The starting design is a 121-residue nanobody directed at a Bacteroides protein that carries an HNH endonuclease signature motif. All structures and binding outcomes described here are computed, not measured.

Target sequence: MPVLILFCLKKFYRTAIIIFSKATLVQDGLRKDASGEYIHRDAYGKAEHPWGWEVDHIKPISEGGTNKLSNLRPLNIPANRGRNN

Starting nanobody: QVQLQESGGGLEQPGGSLRLSCATSGVISSILTMGWYRQAPGKQRELVATFNDSGRANYADFVEGRFTISRDNAKNTVYLQMNGLRPEDTAVYYCHAYLLGRGTGRILSYWGQGTQVTVSS

The two are predicted to dock like this:
Amino acid sequence: MPVLILFCLKKFYRTAIIIFSKATLVQDGLRKDASGEYIHRDAYGKAEHPWGWEVDHIKPISEGGTNKLSNLRPLNIPANRGRNN
Amino acid sequence: QVQLQESGGGLEQPGGSLRLSCATSGVISSILTMGWYRQAPGKQRELVATFNDSGRANYADFVEGRFTISRDNAKNTVYLQMNGLRPEDTAVYYCHAYLLGRGTGRILSYWGQGTQVTVSS
Repeated sequence: MPVLILFCLKKFYRTAIIIFSKATLVQDGLRKDASGEYIHRDAYGKAEHPWGWEVDHIKPISEGGTNKLSNLRPLNIPANRGRNN
Repeated sequence: QVQLQESGGGLEQPGGSLRLSCATSGVISSILTMGWYRQAPGKQRELVATFNDSGRANYADFVEGRFTISRDNAKNTVYLQMNGLRPEDTAVYYCHAYLLGRGTGRILSYWGQGTQVTVSS
């Protein structure tokens, strides 16, 4: 793997960890997102994991939100993507 | 020690219904999340529905409102009511649970052996 690609991956991982740490602590590695859903540090981007999570905009970009850390939160993937009942 | 036992699978017609059950035994700690997964031949196992200990249910997009997960806390049993069945729903359905290990705080994962659901084409 080229050094430049590895450096970019490490930067994204560090940013994701910072965002994850904004969620409410339950225990080491396990948190609850803003909706009360479980998320796990090791399940970033894992859509088939019940505690998988992704980065969400607090204020949507379409409504003037930004990509600054202050506008980013972790959200459980199953809850964020699958819910339309 | 912990065991998950699925039941309720079978053969059904398109548009029909089935009710799957997952009974737990040997649990002496908190169950954080229970869920249903499915695996069709030649496909990867995929999440169908989850139910967490706060009472929230989540569903995969392909469910399209046809399935409902629920829990009877008194019996540590989770159900999957499957309505509007389609041939694409044919798969082995597995129950899964995440628990906290007593005294350690480690997260433990348990799977049932699966129950076959077959929807005729």

Residues are numbered sequentially along each chain, not by an antibody scheme. All three binder CDRs meet the target. Leu32 and Thr33 of CDR1 and Tyr98 and Ile107 of CDR3 gather around target Trp51. CDR2 lies against target Glu37 and Tyr38 and reaches Pro78 and Ala79, while the backbone of framework Leu47 hydrogen-bonds to target Glu48. Each candidate is built on the running best, initially this design, and every mutation is in the binder.

## Candidate 1: the middle of CDR3

The mutation p.Gly105Ser adds a small polar side chain to a residue whose backbone hydrogen-bonds to target Gln27. Against the running best, it is predicted to leave binding essentially unchanged, and it is not kept. Ser105 makes the same bond, which needs no side chain and so presumably gains little from one.

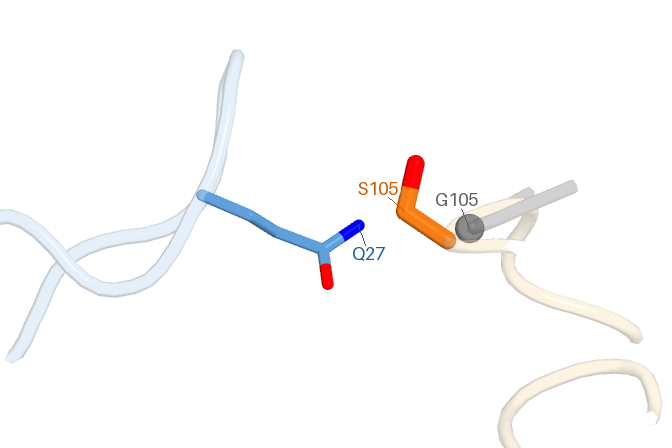
The site of p.Gly105Ser with target Gln27; close-ups show the old side chain in gray, the new one in orange and target residues in blue. Here and below, any dashes link polar atoms that lie close in one sampled model; the text goes by what most predictions agree on, which may be fewer bonds.

## Candidate 2: across the CDRs

In p.Thr33Phe/p.Asn58Phe/p.Tyr59Gln/p.Leu100His, Thr33 and Asn58 are the well-connected residues. Thr33 hydrogen-bonds to and rests on target Trp51, and Asn58 bonds to target Glu37 beside Pro78 and Ala79. Tyr59 and Leu100 only graze the target. Following these mutations, the binder is predicted to bind far more weakly, and no reliable complex emerges. The phenylalanines may crowd the interface while removing hydrogen bonds, but the effects cannot be separated.

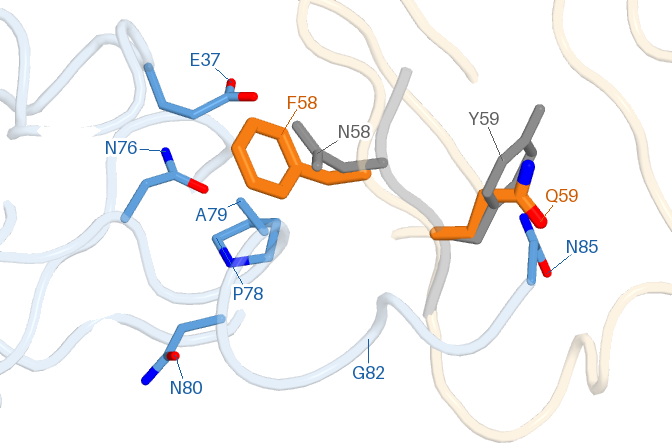
The p.Asn58Phe and p.Tyr59Gln mutations overlaid on the earlier pose, with target residues including Glu37, Pro78, Ala79 and Gly82.

## Candidate 3: leucine at 98

The mutation p.Tyr98Leu replaces a side chain that hydrogen-bonds to target His49 and lies against His49, Pro50 and Trp51. It weakens predicted binding and leaves the binder's placement uncertain. With its neighbours unchanged, leucine perhaps fits this patch less well than the flat ring does.

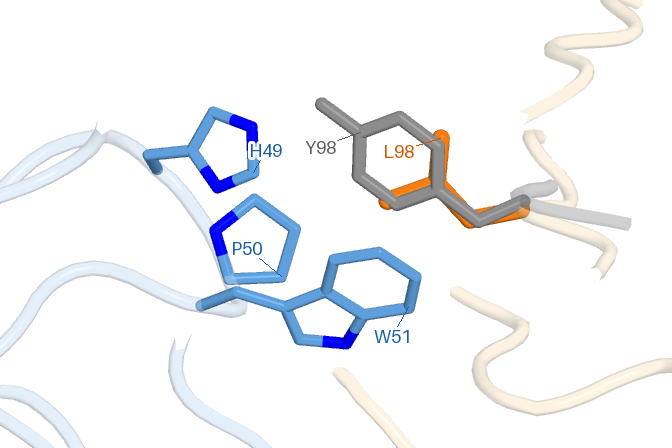
The site of p.Tyr98Leu with target His49, Pro50 and Trp51.

## Candidate 4: CDR1 and CDR2

Next is p.Leu32Met/p.Thr33Val/p.Arg56Tyr/p.Tyr59Glu. Leu32 touches target Tyr38 and Trp51, Thr33 bonds to Trp51, Arg56 bonds to the backbone of target Ser35, and Tyr59 is peripheral. This is likely a far poorer binder than the running best, with no dependable pose. Valine resembles threonine in shape but lacks its hydroxyl, which is one possible cause among several.

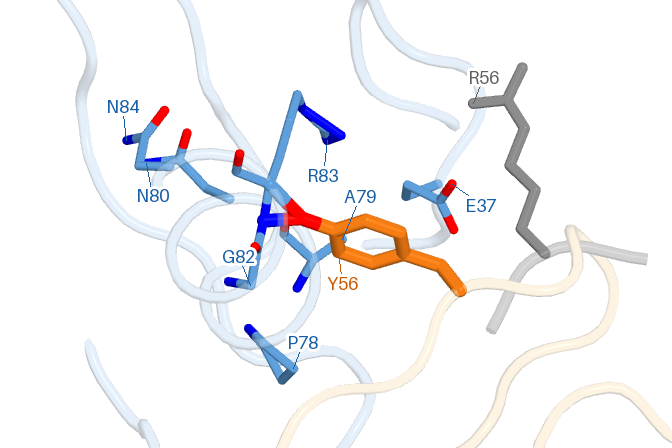
The site of p.Arg56Tyr with target residues including Glu37, Pro78, Arg83 and Asn84.

## Candidate 5: tryptophan at 98

The mutation p.Tyr98Trp enlarges the ring that covers target His49, Pro50 and Trp51. With it, the binder likely ranks alongside the running best, which stays in place. Trp98 contacts His49 and Trp51 but gives up Pro50 and the hydrogen bond to His49. That bond therefore seems dispensable when the packing is adequate.

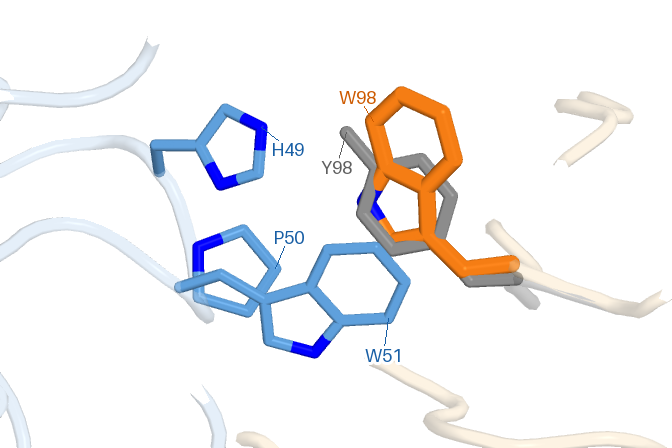
The site of p.Tyr98Trp with target His49, Pro50 and Trp51.

## Candidate 6: tyrosine at 57

The mutation p.Ala57Tyr alters a CDR2 residue with no consistent target contact. The predicted outcome, relative to the running best, is a gain, and this candidate takes its place. Tyr57 makes no consistent contact either. Instead, binder framework residues Tyr37 and Leu47 now meet target Pro50, while binder Thr50 leaves it. The effect may be indirect, and the contacts do not explain how it arises.

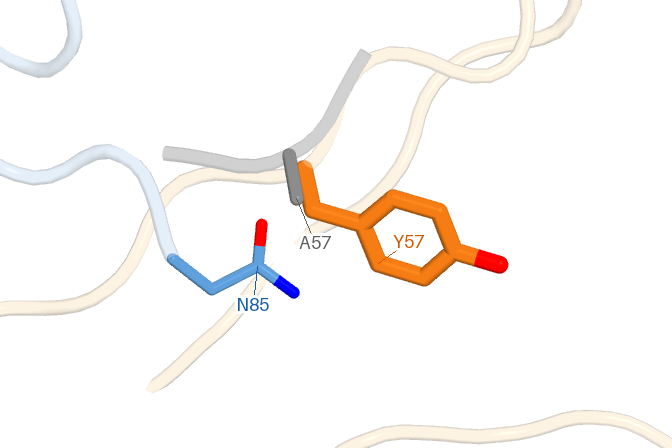
The site of p.Ala57Tyr with target Asn85.

## Candidate 7: tyrosine at 56

Here p.Arg56Tyr is tried alone. In the running best, Arg56 forms a salt bridge with target Glu37 and hydrogen-bonds to the Ser35 backbone. The mutation is predicted to make the nanobody a poorer binder. Tyr56 lies along target Ser35, Gly36 and Glu37 but makes neither polar interaction, and binder Leu47 loses its bond to target Glu48. Neutral packing seems a poor substitute for a positive charge beside this glutamate.

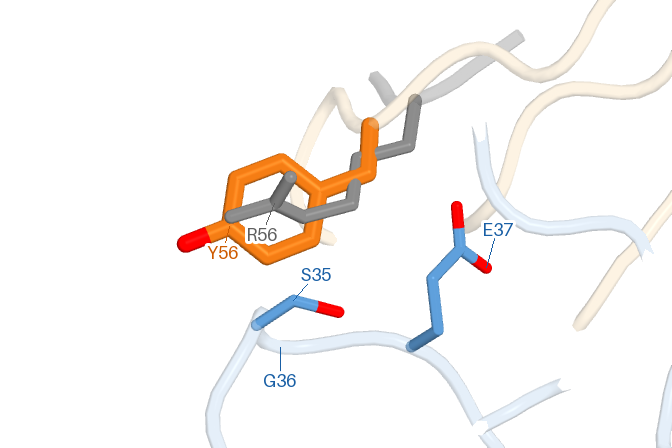
The site of p.Arg56Tyr with target Ser35, Gly36 and Glu37.

## Candidate 8: CDR2 and position 98

In p.Asn52Met/p.Tyr57Thr/p.Asn58Ile/p.Tyr98Glu, the old residues contact target Tyr38 (Asn52), Glu37, Pro78 and Ala79 (Asn58), and His49 through Trp51 (Tyr98), while Tyr57 stands clear. Following these mutations, the binder is expected to bind far more weakly, and its position is unresolved. Placing a carboxylate against proline and tryptophan could be costly, although no mutation is isolated.

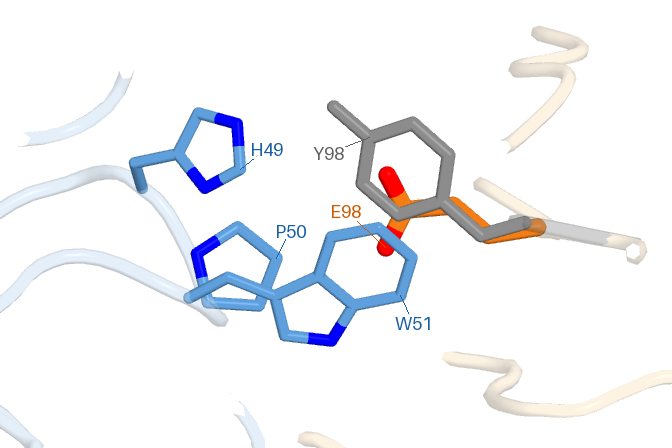
The p.Tyr98Glu mutation overlaid on the earlier pose, with target His49, Pro50 and Trp51.

## Candidate 9: asparagine at 32

The mutation p.Leu32Asn puts a polar amide where leucine packs against target Tyr38 and Trp51. It improves predicted binding and is carried forward together with Tyr57. Asn32 only brushes those rings, and the pose shifts. Binder Ile31 now packs against target Leu30 and Tyr38, and binder Tyr37 hydrogen-bonds to the target Glu48 backbone, though some packing on target Pro50 and Pro78 is lost. The benefit probably comes from this reseating more than from asparagine's own contacts.

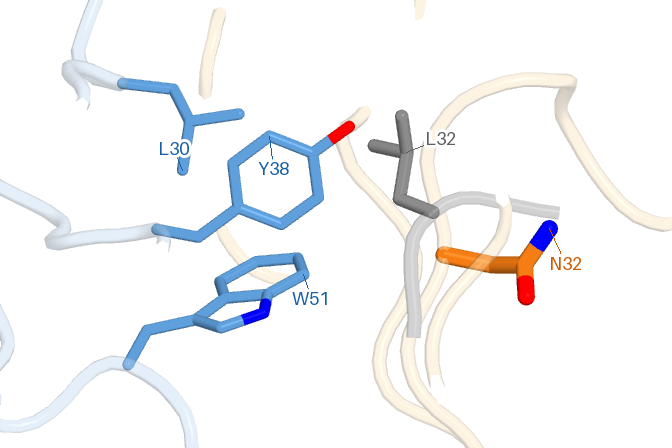
The site of p.Leu32Asn with target Leu30, Tyr38 and Trp51.

## Candidate 10: around the target's aromatic residues

Next comes p.Ile31Leu/p.Thr33Leu/p.Asp53Asn/p.Leu100Tyr. Ile31 and Leu100 both now touch target Gln27 and Leu30, Thr33 bonds to target Trp51, and Asp53 bonds to target Tyr38. This is likely a far poorer binder than the running best, and it finds no trustworthy pose. Some of the swaps look mild, but together they may disturb both the fit and the hydrogen bonding around the target's rings.

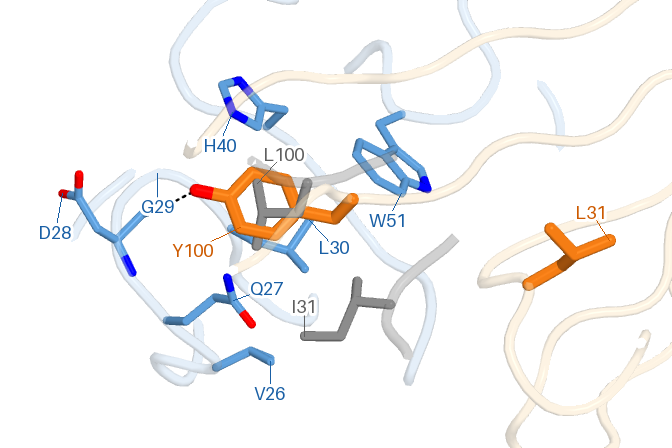
The sites of p.Leu100Tyr and p.Ile31Leu with target residues including Gln27, Leu30, His40 and Trp51.

## Candidate 11: positions 50 and 58

The pair p.Thr50Ile/p.Asn58Trp enlarges residues that touch target Pro50 and Ala79, respectively. With it, the binder likely ranks level with the running best, and neither mutation is retained. Ile50 stays on Pro50, while Trp58 packs against target Pro78 and hydrogen-bonds to its backbone. Binder Asn32 gains contacts with target Gln27 and Trp51, but binder Ile31 loses Leu30 and Tyr38, so the changes may cancel.

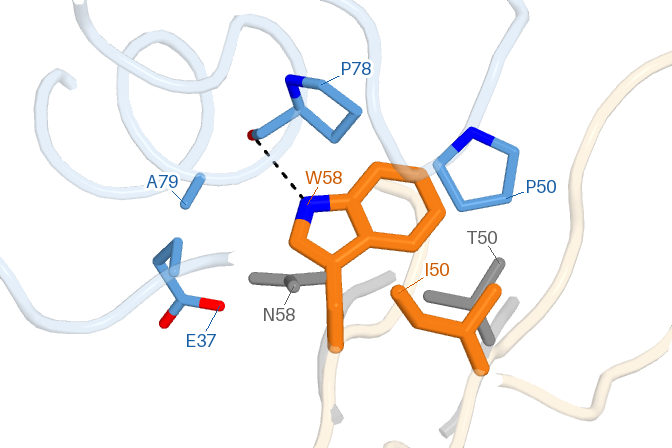
The sites of p.Asn58Trp and p.Thr50Ile with target Glu37, Pro50, Pro78 and Ala79.

## Candidate 12: CDR1 and CDR3

In p.Thr33Pro/p.Tyr98Ile/p.Leu99Pro/p.Gly105Tyr, Thr33 and Tyr98 sit on target Pro50 and Trp51, Leu99 skims Trp51, and the Gly105 backbone now bonds to target His40. The predicted outcome is a large loss against the running best, with no credible binding arrangement. Proline restricts the backbone and lacks an amide hydrogen, so distorted loops are a plausible, though unproven, cause.

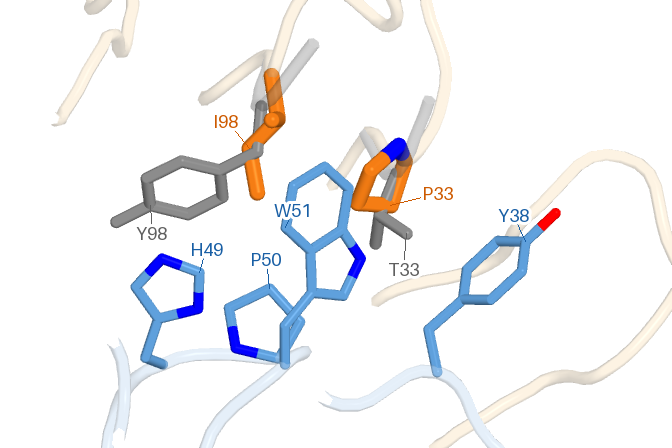
The p.Tyr98Ile and p.Thr33Pro mutations overlaid on the earlier pose, with target Tyr38, His49, Pro50 and Trp51.

## Candidate 13: positions 50, 52, 53 and 98

The set p.Thr50Pro/p.Asn52Leu/p.Asp53Glu/p.Tyr98Glu replaces Thr50 and Tyr98, both on target Pro50, and Asn52 and Asp53, both on target Tyr38. Against the running best, it is predicted to give a far poorer binder. Glu98 still contacts target His49 through Trp51, and binder Leu52 moves to target Glu37, Pro78 and Ala79. However, the hydrogen bonds from binder positions 33, 53 and 56 to target Trp51, Tyr38 and Ser35, respectively, disappear. The new contacts apparently cannot make up for them.

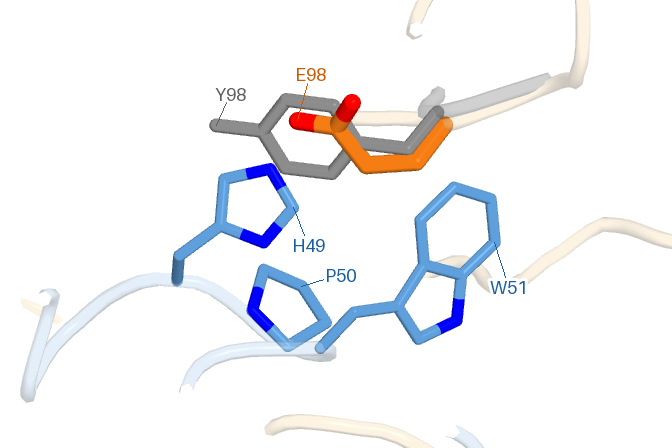
The site of p.Tyr98Glu with target His49, Pro50 and Trp51.

## Candidate 14: positions 57 and 105

The pair p.Tyr57Ala/p.Gly105Ser restores the original alanine at a position without steady contact and revisits the glycine whose backbone bonds to target His40. Following these mutations, the binder is predicted to bind more strongly, and it becomes the running best, with Asn32 retained.

Ser105 keeps the His40 bond and touches target Asp28, while the backbones of binder Gly101 and Thr104 bond to target Gln27. Serine made no clear difference in the starting design, so the shifted pose may suit it better, but the return to Ala57 could also contribute.

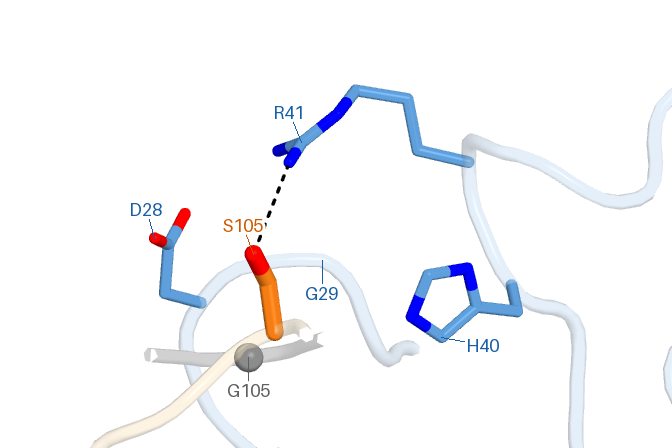
The site of p.Gly105Ser with target Asp28, Gly29, His40 and Arg41.

## Candidate 15: positions 101 and 107

In p.Gly101Lys/p.Ile107Leu, the glycine bonds through its backbone to target Gln27, and the isoleucine packs against target His40 and Trp51. The pair greatly weakens predicted binding. Leu107 keeps both partners, but Lys101 has no lasting contact, and binder Thr33 and Thr50 stop packing on target Pro50. The loop may need glycine's flexibility, although leucine's different branching could matter too.

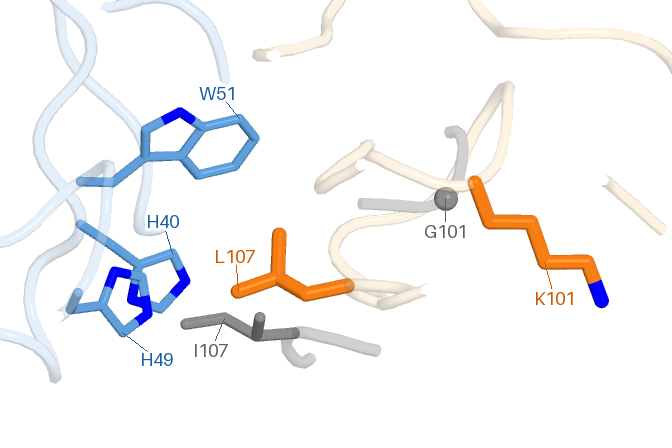
The sites of p.Ile107Leu and p.Gly101Lys with target His40, His49 and Trp51.

## Candidate 16: position 58 and the start of CDR3

In p.Asn58Val/p.His96Val/p.Tyr98Val/p.Leu99Phe, Asn58 bonds to target Glu37 and touches Ala79, and Tyr98 covers target His49 through Trp51. His96 has no regular contact, and Leu99 skims Trp51. This is likely a better binder than the running best, and all four mutations are kept.

Val58 packs against target Glu37, Pro78 and Ala79, and Val98 against Pro50 and Trp51, while Val96 and Phe99 contribute little direct contact. Binder Gly55 gains a backbone hydrogen bond to target Asn85, and binder Tyr37 returns to Pro50. Compact side chains may let the surfaces settle together, but no single mutation can be credited. An aromatic ring at 98 is evidently not required in this setting.

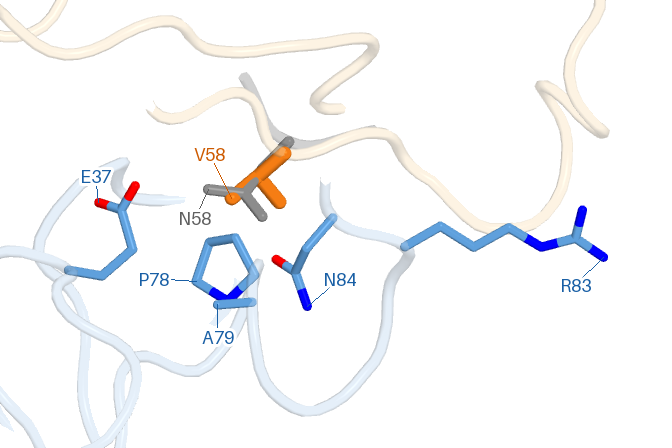
The site of p.Asn58Val with target Glu37, Pro78, Ala79, Arg83 and Asn84.

## The resulting design

Candidate 16 is the overall best, with a confidently modelled interface and far better predicted binding than the start. It carries p.Leu32Asn/p.Asn58Val/p.His96Val/p.Tyr98Val/p.Leu99Phe/p.Gly105Ser.

Final nanobody: QVQLQESGGGLEQPGGSLRLSCATSGVISSINTMGWYRQAPGKQRELVATFNDSGRAVYADFVEGRFTISRDNAKNTVYLQMNGLRPEDTAVYYCVAVFLGRGTSRILSYWGQGTQVTVSS

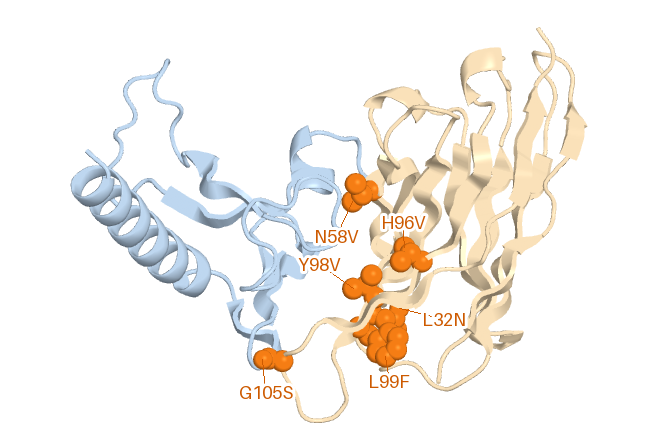
The whole final complex, with the target in pale blue, the binder in pale orange and side chains that differ from the start as orange spheres.

The predictions favor a binder that encloses target Pro50 and Trp51 with mostly nonpolar surface, supplied here by Tyr37, Thr50, Val98 and Leu100, with Thr33 hydrogen-bonding to Trp51. Position 98 accepts tyrosine, tryptophan or, alongside other changes, valine, whereas leucine alone fares worse. Target Tyr38 is served by binder Ile31, Asn52 and the hydrogen-bonding Asp53, and asparagine is preferred to leucine at nearby binder position 32.

In CDR2, the predictions favor a positive Arg56 beside target Glu37 and accommodate a compact Val58 against Pro78 and Ala79. The binder backbone at 55, 57 and 59 bonds to target Asn85 and Arg83, and framework Asp61 forms a salt bridge with Arg83. In CDR3, small residues at 101 and 105 appear to suit the surface around target Gln27, Asp28 and His40, with binder Ile107 packing on His40 and His49.

The clearest thing to avoid is trading Arg56 for a neutral aromatic residue. Replacing Thr33, Asp53 or Gly101, introducing proline, or placing glutamate at 98 also accompanies large predicted losses, although each is seen only in combination with other mutations.